Scientist: The target is the multiple antibiotic resistance protein MarR from Candidatus Venteria ishoeyi: MIVHIMHTGHLLDNKVSTMLKEFAITHVQFNILKVLEAAHPEPLSVGEIKHGVLFSNSDVTRIIDRLVNKKLVERELCPNNRRKMDIKMSSDGFELLKRIAPKLTETFDDYYERNISDKDAQNIISLLKKIKG

The starting binder is a nanobody, numbered sequentially along its chain: QVQLQESGGGLVQAGGSLRLSCAASGRIPNLLQMGWYRQAPGKERELVATIAFYGGTRYADSVRGRFTIARDNAKNTVYLQMNSLNPEDTAVYYCNAELLDPSGRYTNDYWGQGTQVTVSS

Co-folded model of the target and the binder:
């Protein structure tokens, strides 16, 4: 059971990462963009972004710096706390996510979504929640 | 805290259509999934449709092909388009959001107050 879960997670991560190479971003960079998209129009702190990252070993501050340099993310001082930075996605970031979305659907539909019924998918999620605790 | 506000419920004739909306207020940096559930009188709450963080959708067999879930990618709003309604679709419809907890290990469910959908014959 555990080896199958770990291996499946690795294969899924590799599949997404390979597709994302076309867009010149990493899986963790994409995850951060999706976290910012979900919070829009509200900006997020680095700490809040970190809570939404699925790959907890990542240096989120450094990855945000790279996204700012790519002009996919914008950084500004928090109006209520000058020691905090508010992070939000740029218009270029939204445009990139629009281009990625159909490719991501193709990546999952061809292999996993066709082979797994909606009922079985719900059962898998339930069982994974039991494993996590 | 996340607050979910449903709208769009009401009374409709069989064969008709409704569109439900669920607006999420507050910051949701850790969203994994949003969805719709329903509860008819004397029945357990049941899943209707979900939309995952990365965009995948799932449907209950009883609504597949008639209902469509979609998310406004810019507004933290999820929609349920309900077509070809029949009296068996009569229920209170609840919006759900599943979030990752601050430790990143567990998930928490948040629920709206519900909106009544009534389908007359």
């Amino acid at each position: 059971m555990i080896v199958h879960i770990m291996h499946t997670g690795h294969l899924l991560d590799n599949k997404v990462s390979t597709m994302l190479k076309e867009f010149a971003i990493t899986h963790v960079q994409f995850n951060i963009l999706k976290v910012l998209e979900a919070a829009h129009p509200e900006p997020l702190s680095v700490g809040e972004i970190k809570h939404g990252v699925l790959f907890s070993n990542s240096d989120v501050t450094r990855i945000i710096d790279r996204l700012v340099n790519k002009k996919l993310v914008e950084r500004e001082l928090c109006p209520n706390n000058r020691r905090k930075m508010d992070i939000k996605m740029s218009s270029d970031g939204f445009e990139l996510l629009k281009r990625i979305a159909p490719k991501l659907t193709e990546t999952f539909d061809d292999y996993y979504e066709r082979n797994i019924s909606d009922k079985d998918a719900q059962n898998i999620i339930s069982l994974l929640k039991k494993i996590k605790g | 805290q996340v607050q979910l506000q449903e709208s769009g419920g009401g009374l409709v004739q069989a064969g008709g259509s409704l569109r439900l909306s669920c607006a999420a207020s507050g910051r949701i940096p850790n969203l994994l999934q949003m969805g719709w559930y329903r509860q008819a009188p004397g029945k357990e709450r049941e899943l209707v449709a979900t939309i995952a963080f990365y965009g995948g959708t799932r449907y209950a067999d009883s609504v597949r092909g008639r209902f469509t879930i979609a998310r406004d990618n810019a507004k933290n709003t999820v929609y349920l388009q309900m077509n070809s309604l029949n009296p068996e679709d009569t229920a209170v419809y609840y919006c759900n959001a599943e979030l990752l907890d601050p430790s990143g290990r567990y998930t928490n469910d948040y629920w709206g107050q519900g909106t009544q959908v009534t389908v007359s014959s």

Where do they meet?

Colleague: On a mostly helical surface. The binder's CDR1 lies by target Leu44 and Glu48, CDR2 reaches from Phe30 and Lys34 to Asp118, and CDR3 approaches Lys129 and Lys132. Every structure and binding effect here is computed, not measured. Each variant is compared with the reference, the best design so far.

Scientist: If the binder acquires p.Arg105Val, which way does binding move?

Colleague: Sharply downward, by prediction. In CDR3, Arg105 hydrogen-bonds to the backbone of target Lys132, which valine's side chain cannot do. The variant has no reliable placement, so that explanation is tentative.

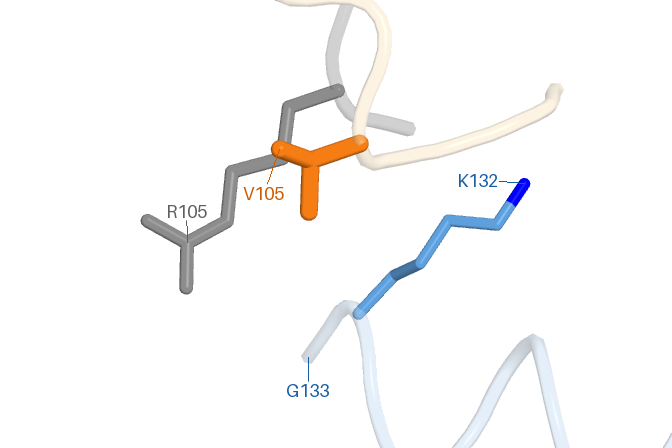
p.Arg105Val overlaid on the earlier pose near target Lys132 and Gly133, with the old side chain gray, the new orange and target residues blue. In every panel, a dashed line is a polar contact in that particular model; the text goes by what most predictions agree on, which may be fewer bonds.

Scientist: Is p.Tyr54His + p.Pro102Ile + p.Tyr106Arg an upgrade?

Colleague: No, a large predicted downgrade. CDR2's Tyr54 hydrogen-bonds to target His27 and rests against Phe30, Lys34, Leu104 and Phe108, while CDR3's Pro102 and Tyr106 meet target His51 and Gly133. The variant cannot be placed dependably, and no single substitution can be blamed.

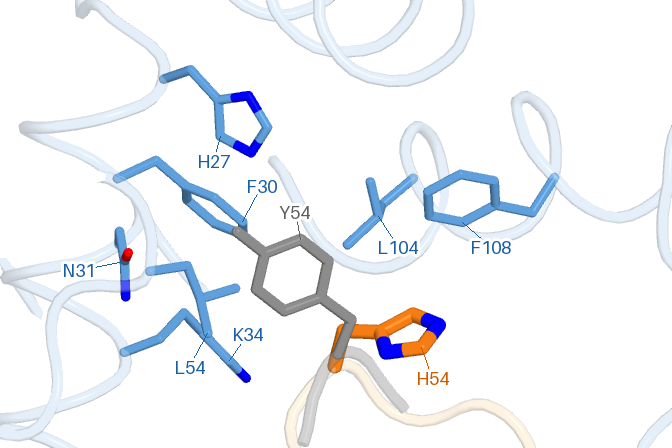
p.Tyr54His overlaid on the earlier pose, among target His27, Phe30, Lys34 and Leu104.

Scientist: Does p.Phe53Asn strengthen, weaken or preserve binding?

Colleague: Preserves it, by this estimate. CDR2's Phe53 lies against target Lys34 and Val35, whereas asparagine finds no lasting partner. The binder docks differently, though, so the ring may still matter in the original pose.

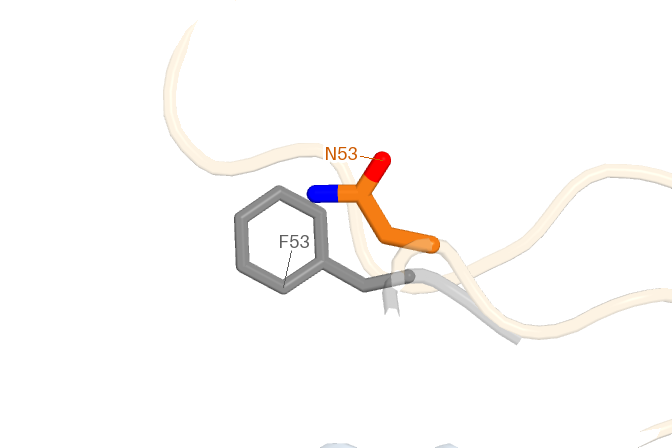
p.Phe53Asn with the old binder overlaid on the new pose, and no target residue near enough to draw.

Scientist: Does p.Arg58Lys favour or disfavour binding?

Colleague: It strongly disfavours predicted binding, leaving the pose uncertain. CDR2's Arg58 forms salt bridges with target Glu113 and Asp118 and hydrogen-bonds to the Ile116 backbone. Lysine keeps the charge but may be unable to reproduce that branched network.

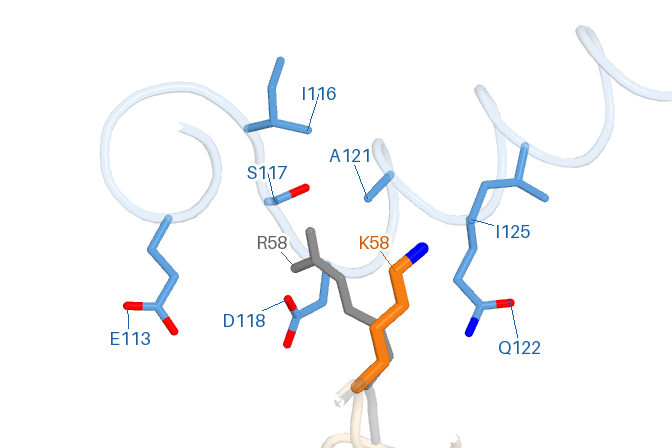
p.Arg58Lys beside target Glu113, Ile116 and Asp118.

Scientist: Is binding preserved with p.Pro29Arg + p.Tyr54Pro + p.Arg105Val?

Colleague: Essentially preserved in the prediction, but in another pose. Position 29, in CDR1, loses target Leu44 and Glu48, Pro54 sits by target Lys21 and Glu22, and Val105 grazes a patch around Thr26. Docking elsewhere may explain why valine is tolerated this time. The reference stays.

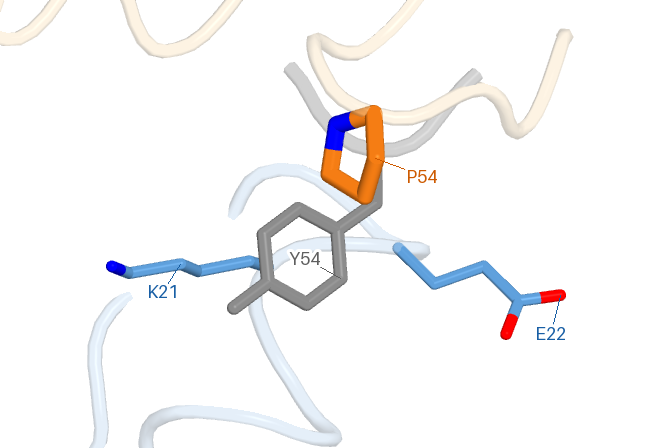
p.Tyr54Pro near target Lys21 and Glu22, with the old binder overlaid on the new pose.

Scientist: Which way would p.Pro29Ile move binding?

Colleague: Upward, most likely, and it becomes the reference. Isoleucine keeps proline's contacts with target Leu44 and Glu48. The binder's Phe53 gains a backbone hydrogen bond to target Lys34, while its Arg27 loses some packing. Removing proline's backbone constraint may let a hydrophobic side chain settle better.

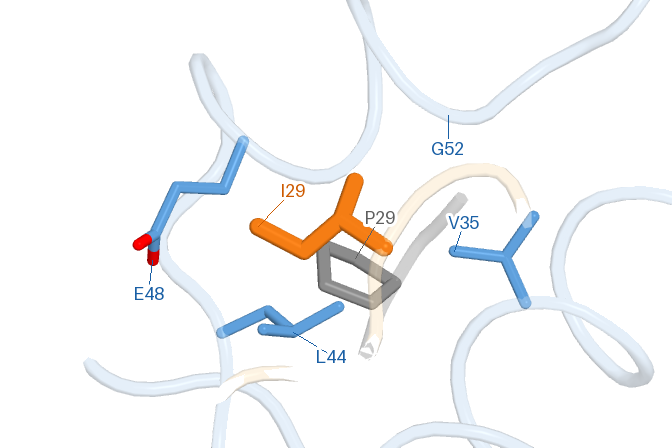
p.Pro29Ile beside target Val35, Leu44 and Glu48.

Scientist: Is p.Leu32Ile + p.Arg58Tyr + p.Thr107Ser an improvement?

Colleague: No, it is predicted to be far worse, with no trustworthy pose. CDR1's Leu32 and CDR3's Thr107 have little target contact to lose. Tyrosine gives up Arg58's salt bridges, but the three effects cannot be separated.

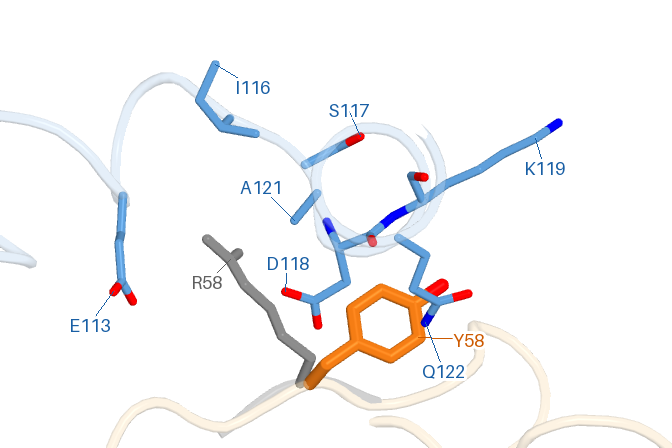
p.Arg58Tyr overlaid on the earlier pose, near target Glu113, Ile116 and Asp118.

Scientist: What is your estimate for p.Ala52Gly + p.Gly56Ile + p.Glu98Asp?

Colleague: Stronger predicted binding, so all three carry forward. In CDR2, position 52 still has no steady partner, but Ile56 reaches target Leu104, Phe108 and Tyr112, where glycine offered nothing. CDR3's Asp98 retains the salt bridge to target Lys129. Covering that hydrophobic patch plausibly helps, although no variant isolates it.

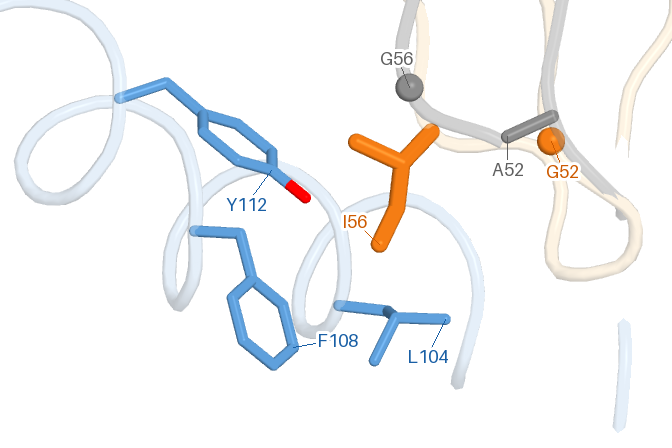
p.Gly56Ile and p.Ala52Gly with target Leu104, Phe108 and Tyr112.

Scientist: Is p.Arg58Thr favourable?

Colleague: It neither helps nor hurts predicted binding, so arginine stays. Threonine merely rests against target Asp118, giving up the salt bridge and the hydrogen bonds to the Ile116 and Ser117 backbone. Those bonds seem dispensable in this reference, perhaps because Ile56 now supports the loop.

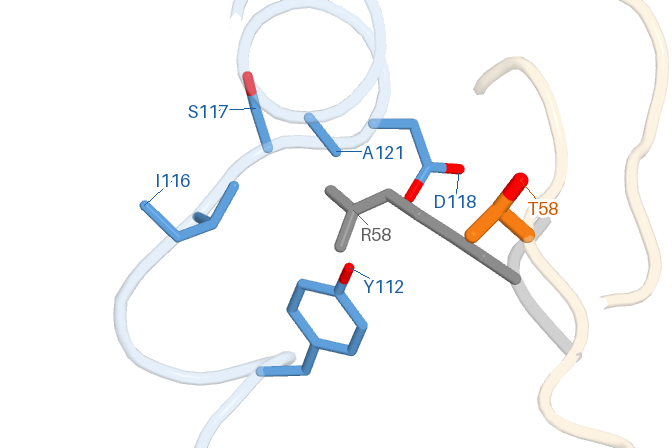
p.Arg58Thr near target Ile116, Ser117 and Asp118.

Scientist: Does binding survive p.Leu32Ile + p.Tyr54Arg + p.Arg105Tyr?

Colleague: It is greatly reduced in the prediction, and the placement is unreliable. Leu32 and Arg105 only skim the target here, whereas Tyr54 hydrogen-bonds to target His27 and Asn31. Putting a charge into its partly hydrophobic pocket is the likeliest culprit, though unproven.

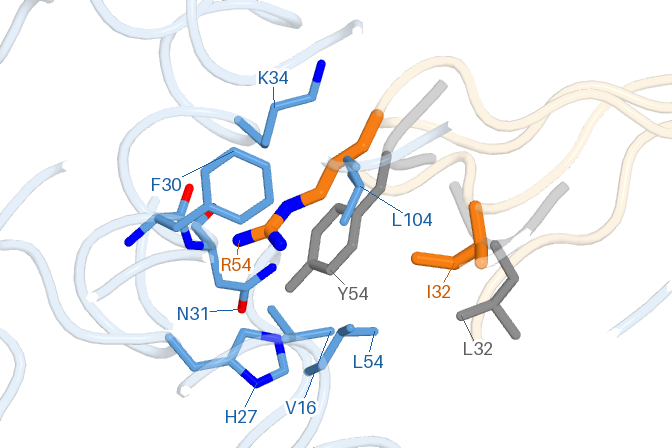
p.Tyr54Arg and p.Leu32Ile overlaid on the earlier pose, with target His27, Phe30, Asn31 and Leu54.

Scientist: Where would p.Arg58Tyr + p.Tyr106Gly take binding?

Colleague: Upward, most likely, making this the reference. Tyr58 replaces the salt bridge with a hydrogen bond to target Asp118 and keeps contact with Ala121. Gly106 largely withdraws from target Lys132 and Gly133, while the binder's Leu47 and Leu100 gain contacts with target Gln122 and Gly52. Tyr58 also appeared in a variant that fared badly, so its setting seems to matter.

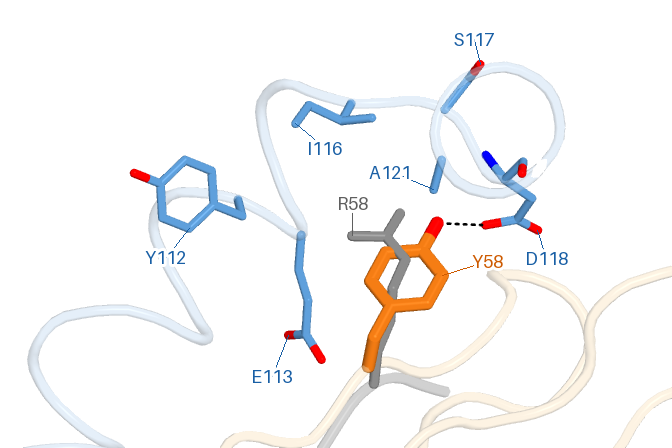
p.Arg58Tyr beside target Asp118 and Ala121.

Scientist: Is p.Leu32Ile + p.Phe53Ala + p.Thr107Ser an upgrade?

Colleague: No, a predicted sideways move, and it is not kept. Ile32 remains peripheral, and Ala53 sheds most of the ring's contact with target Lys34, Val35 and Ala38. Ser107 trades contact with target Lys129 for a hydrogen bond to Lys132, and the binder's Asp98 loses its salt bridge. The new bond may offset some losses.

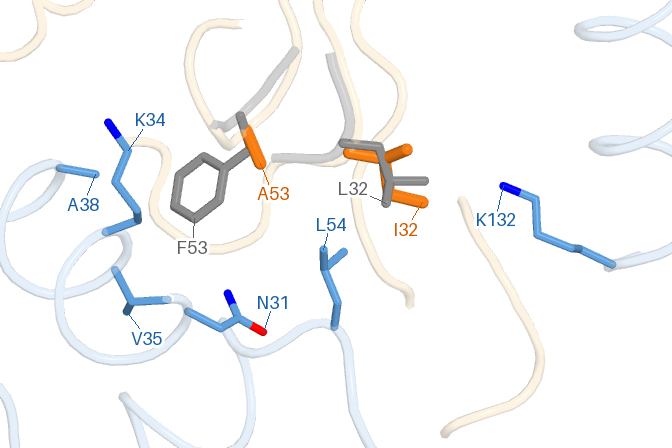
p.Phe53Ala and p.Leu32Ile with target Lys34, Val35, Ala38 and Leu54.

Scientist: How would you estimate p.Tyr54Leu?

Colleague: It weakens binding greatly, by this estimate. Leucine still touches target His27, Phe30 and Asn31, but loses the His27 hydrogen bond and no longer reaches Lys34, Leu54 or Leu104. This lone substitution suggests that the pocket needs tyrosine's long ring, its hydroxyl or both.

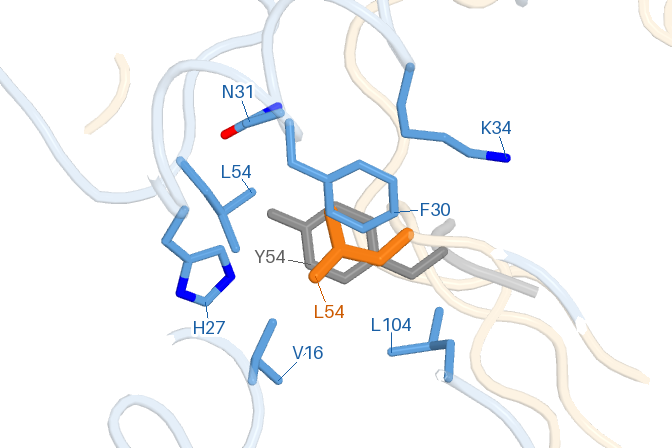
p.Tyr54Leu among target His27, Phe30, Asn31 and Leu104.

Scientist: Does p.Ile29Pro + p.Gly106Tyr favour binding?

Colleague: It heavily disfavours predicted binding. Proline only brushes the patch around target Val35, Leu44 and Glu48 that isoleucine covers. Tyr106 regains target Lys132 and Gly133, but the binder's Leu100 loses target Gly52 and Leu54. Both reversions may contribute, although only position 29 has been compared alone.

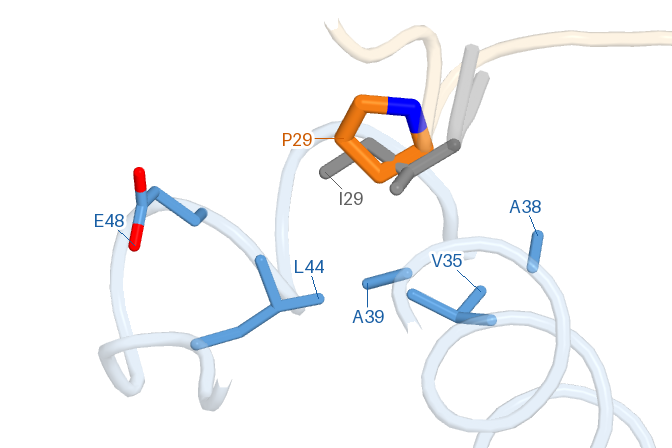
p.Ile29Pro beside target Val35, Ala38, Leu44 and Glu48.

Scientist: Is binding preserved with p.Ile28Trp + p.Gly55Asp + p.Tyr58Lys?

Colleague: No, predicted binding is reduced. CDR1's Trp28, like isoleucine, scarcely reaches target Ala38. CDR2's Asp55 gains a salt bridge to target Lys34 but sits near the like-charged Glu37. Lys58 pairs with target Asp118 but loses Ala121. Repulsion and lost packing may outweigh the two new salt bridges.

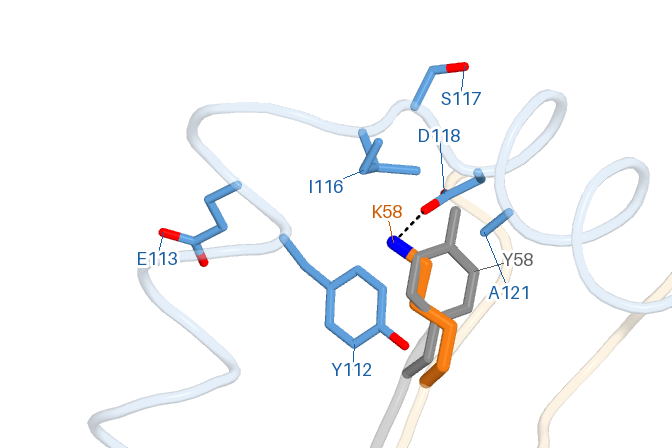
p.Tyr58Lys near target Asp118 and Ala121.

Scientist: Which direction for p.Tyr54Leu + p.Tyr58Asn + p.Tyr59Phe?

Colleague: Steeply downward, most likely. Leu54 retains only target Phe30, Asn58 lets go of target Asp118 and Ala121, and CDR2's position 59 stays marginal. Leu54 alone already brings a large drop, so the others' share is unclear.

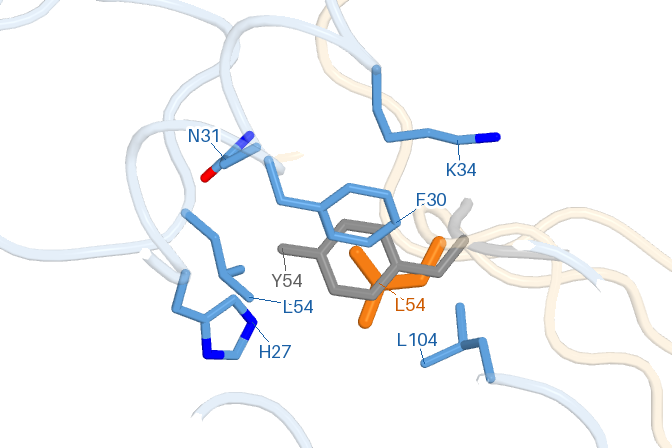
p.Tyr54Leu with target His27, Phe30 and Leu104.

Scientist: Which design comes out best overall?

Colleague: The one carrying p.Pro29Ile + p.Ala52Gly + p.Gly56Ile + p.Arg58Tyr + p.Glu98Asp + p.Tyr106Gly. It has a confidently modelled interface and is predicted to bind far better than the start: QVQLQESGGGLVQAGGSLRLSCAASGRIINLLQMGWYRQAPGKERELVATIGFYGITYYADSVRGRFTIARDNAKNTVYLQMNSLNPEDTAVYYCNADLLDPSGRGTNDYWGQGTQVTVSS

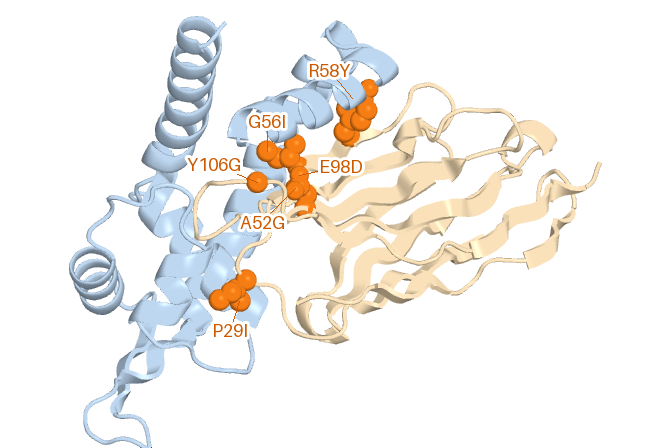
The final complex, with the target pale blue, the binder pale orange and side chains that differ from the start as orange spheres.

Scientist: So what does this target want from a binder?

Colleague: The predictions favour tyrosine at binder position 54, filling the pocket by target His27 and Phe30, and isoleucine at 29, covering the patch from Val35 to Glu48. As parts of combinations, they favour hydrophobic Ile56 against target Leu104 and Phe108, Tyr58 hydrogen-bonding to Asp118, and little bulk at 106. An acidic residue at 98 pairs with target Lys129, while binder Phe53 appears replaceable.

They argue against leucine at 54, proline at 29 and lysine at 58, and more tentatively against charge at 54, an acid near target Glu37 and replacing Arg105. Well-fitted packing and hydrogen bonds seem to count for more here than additional salt bridges.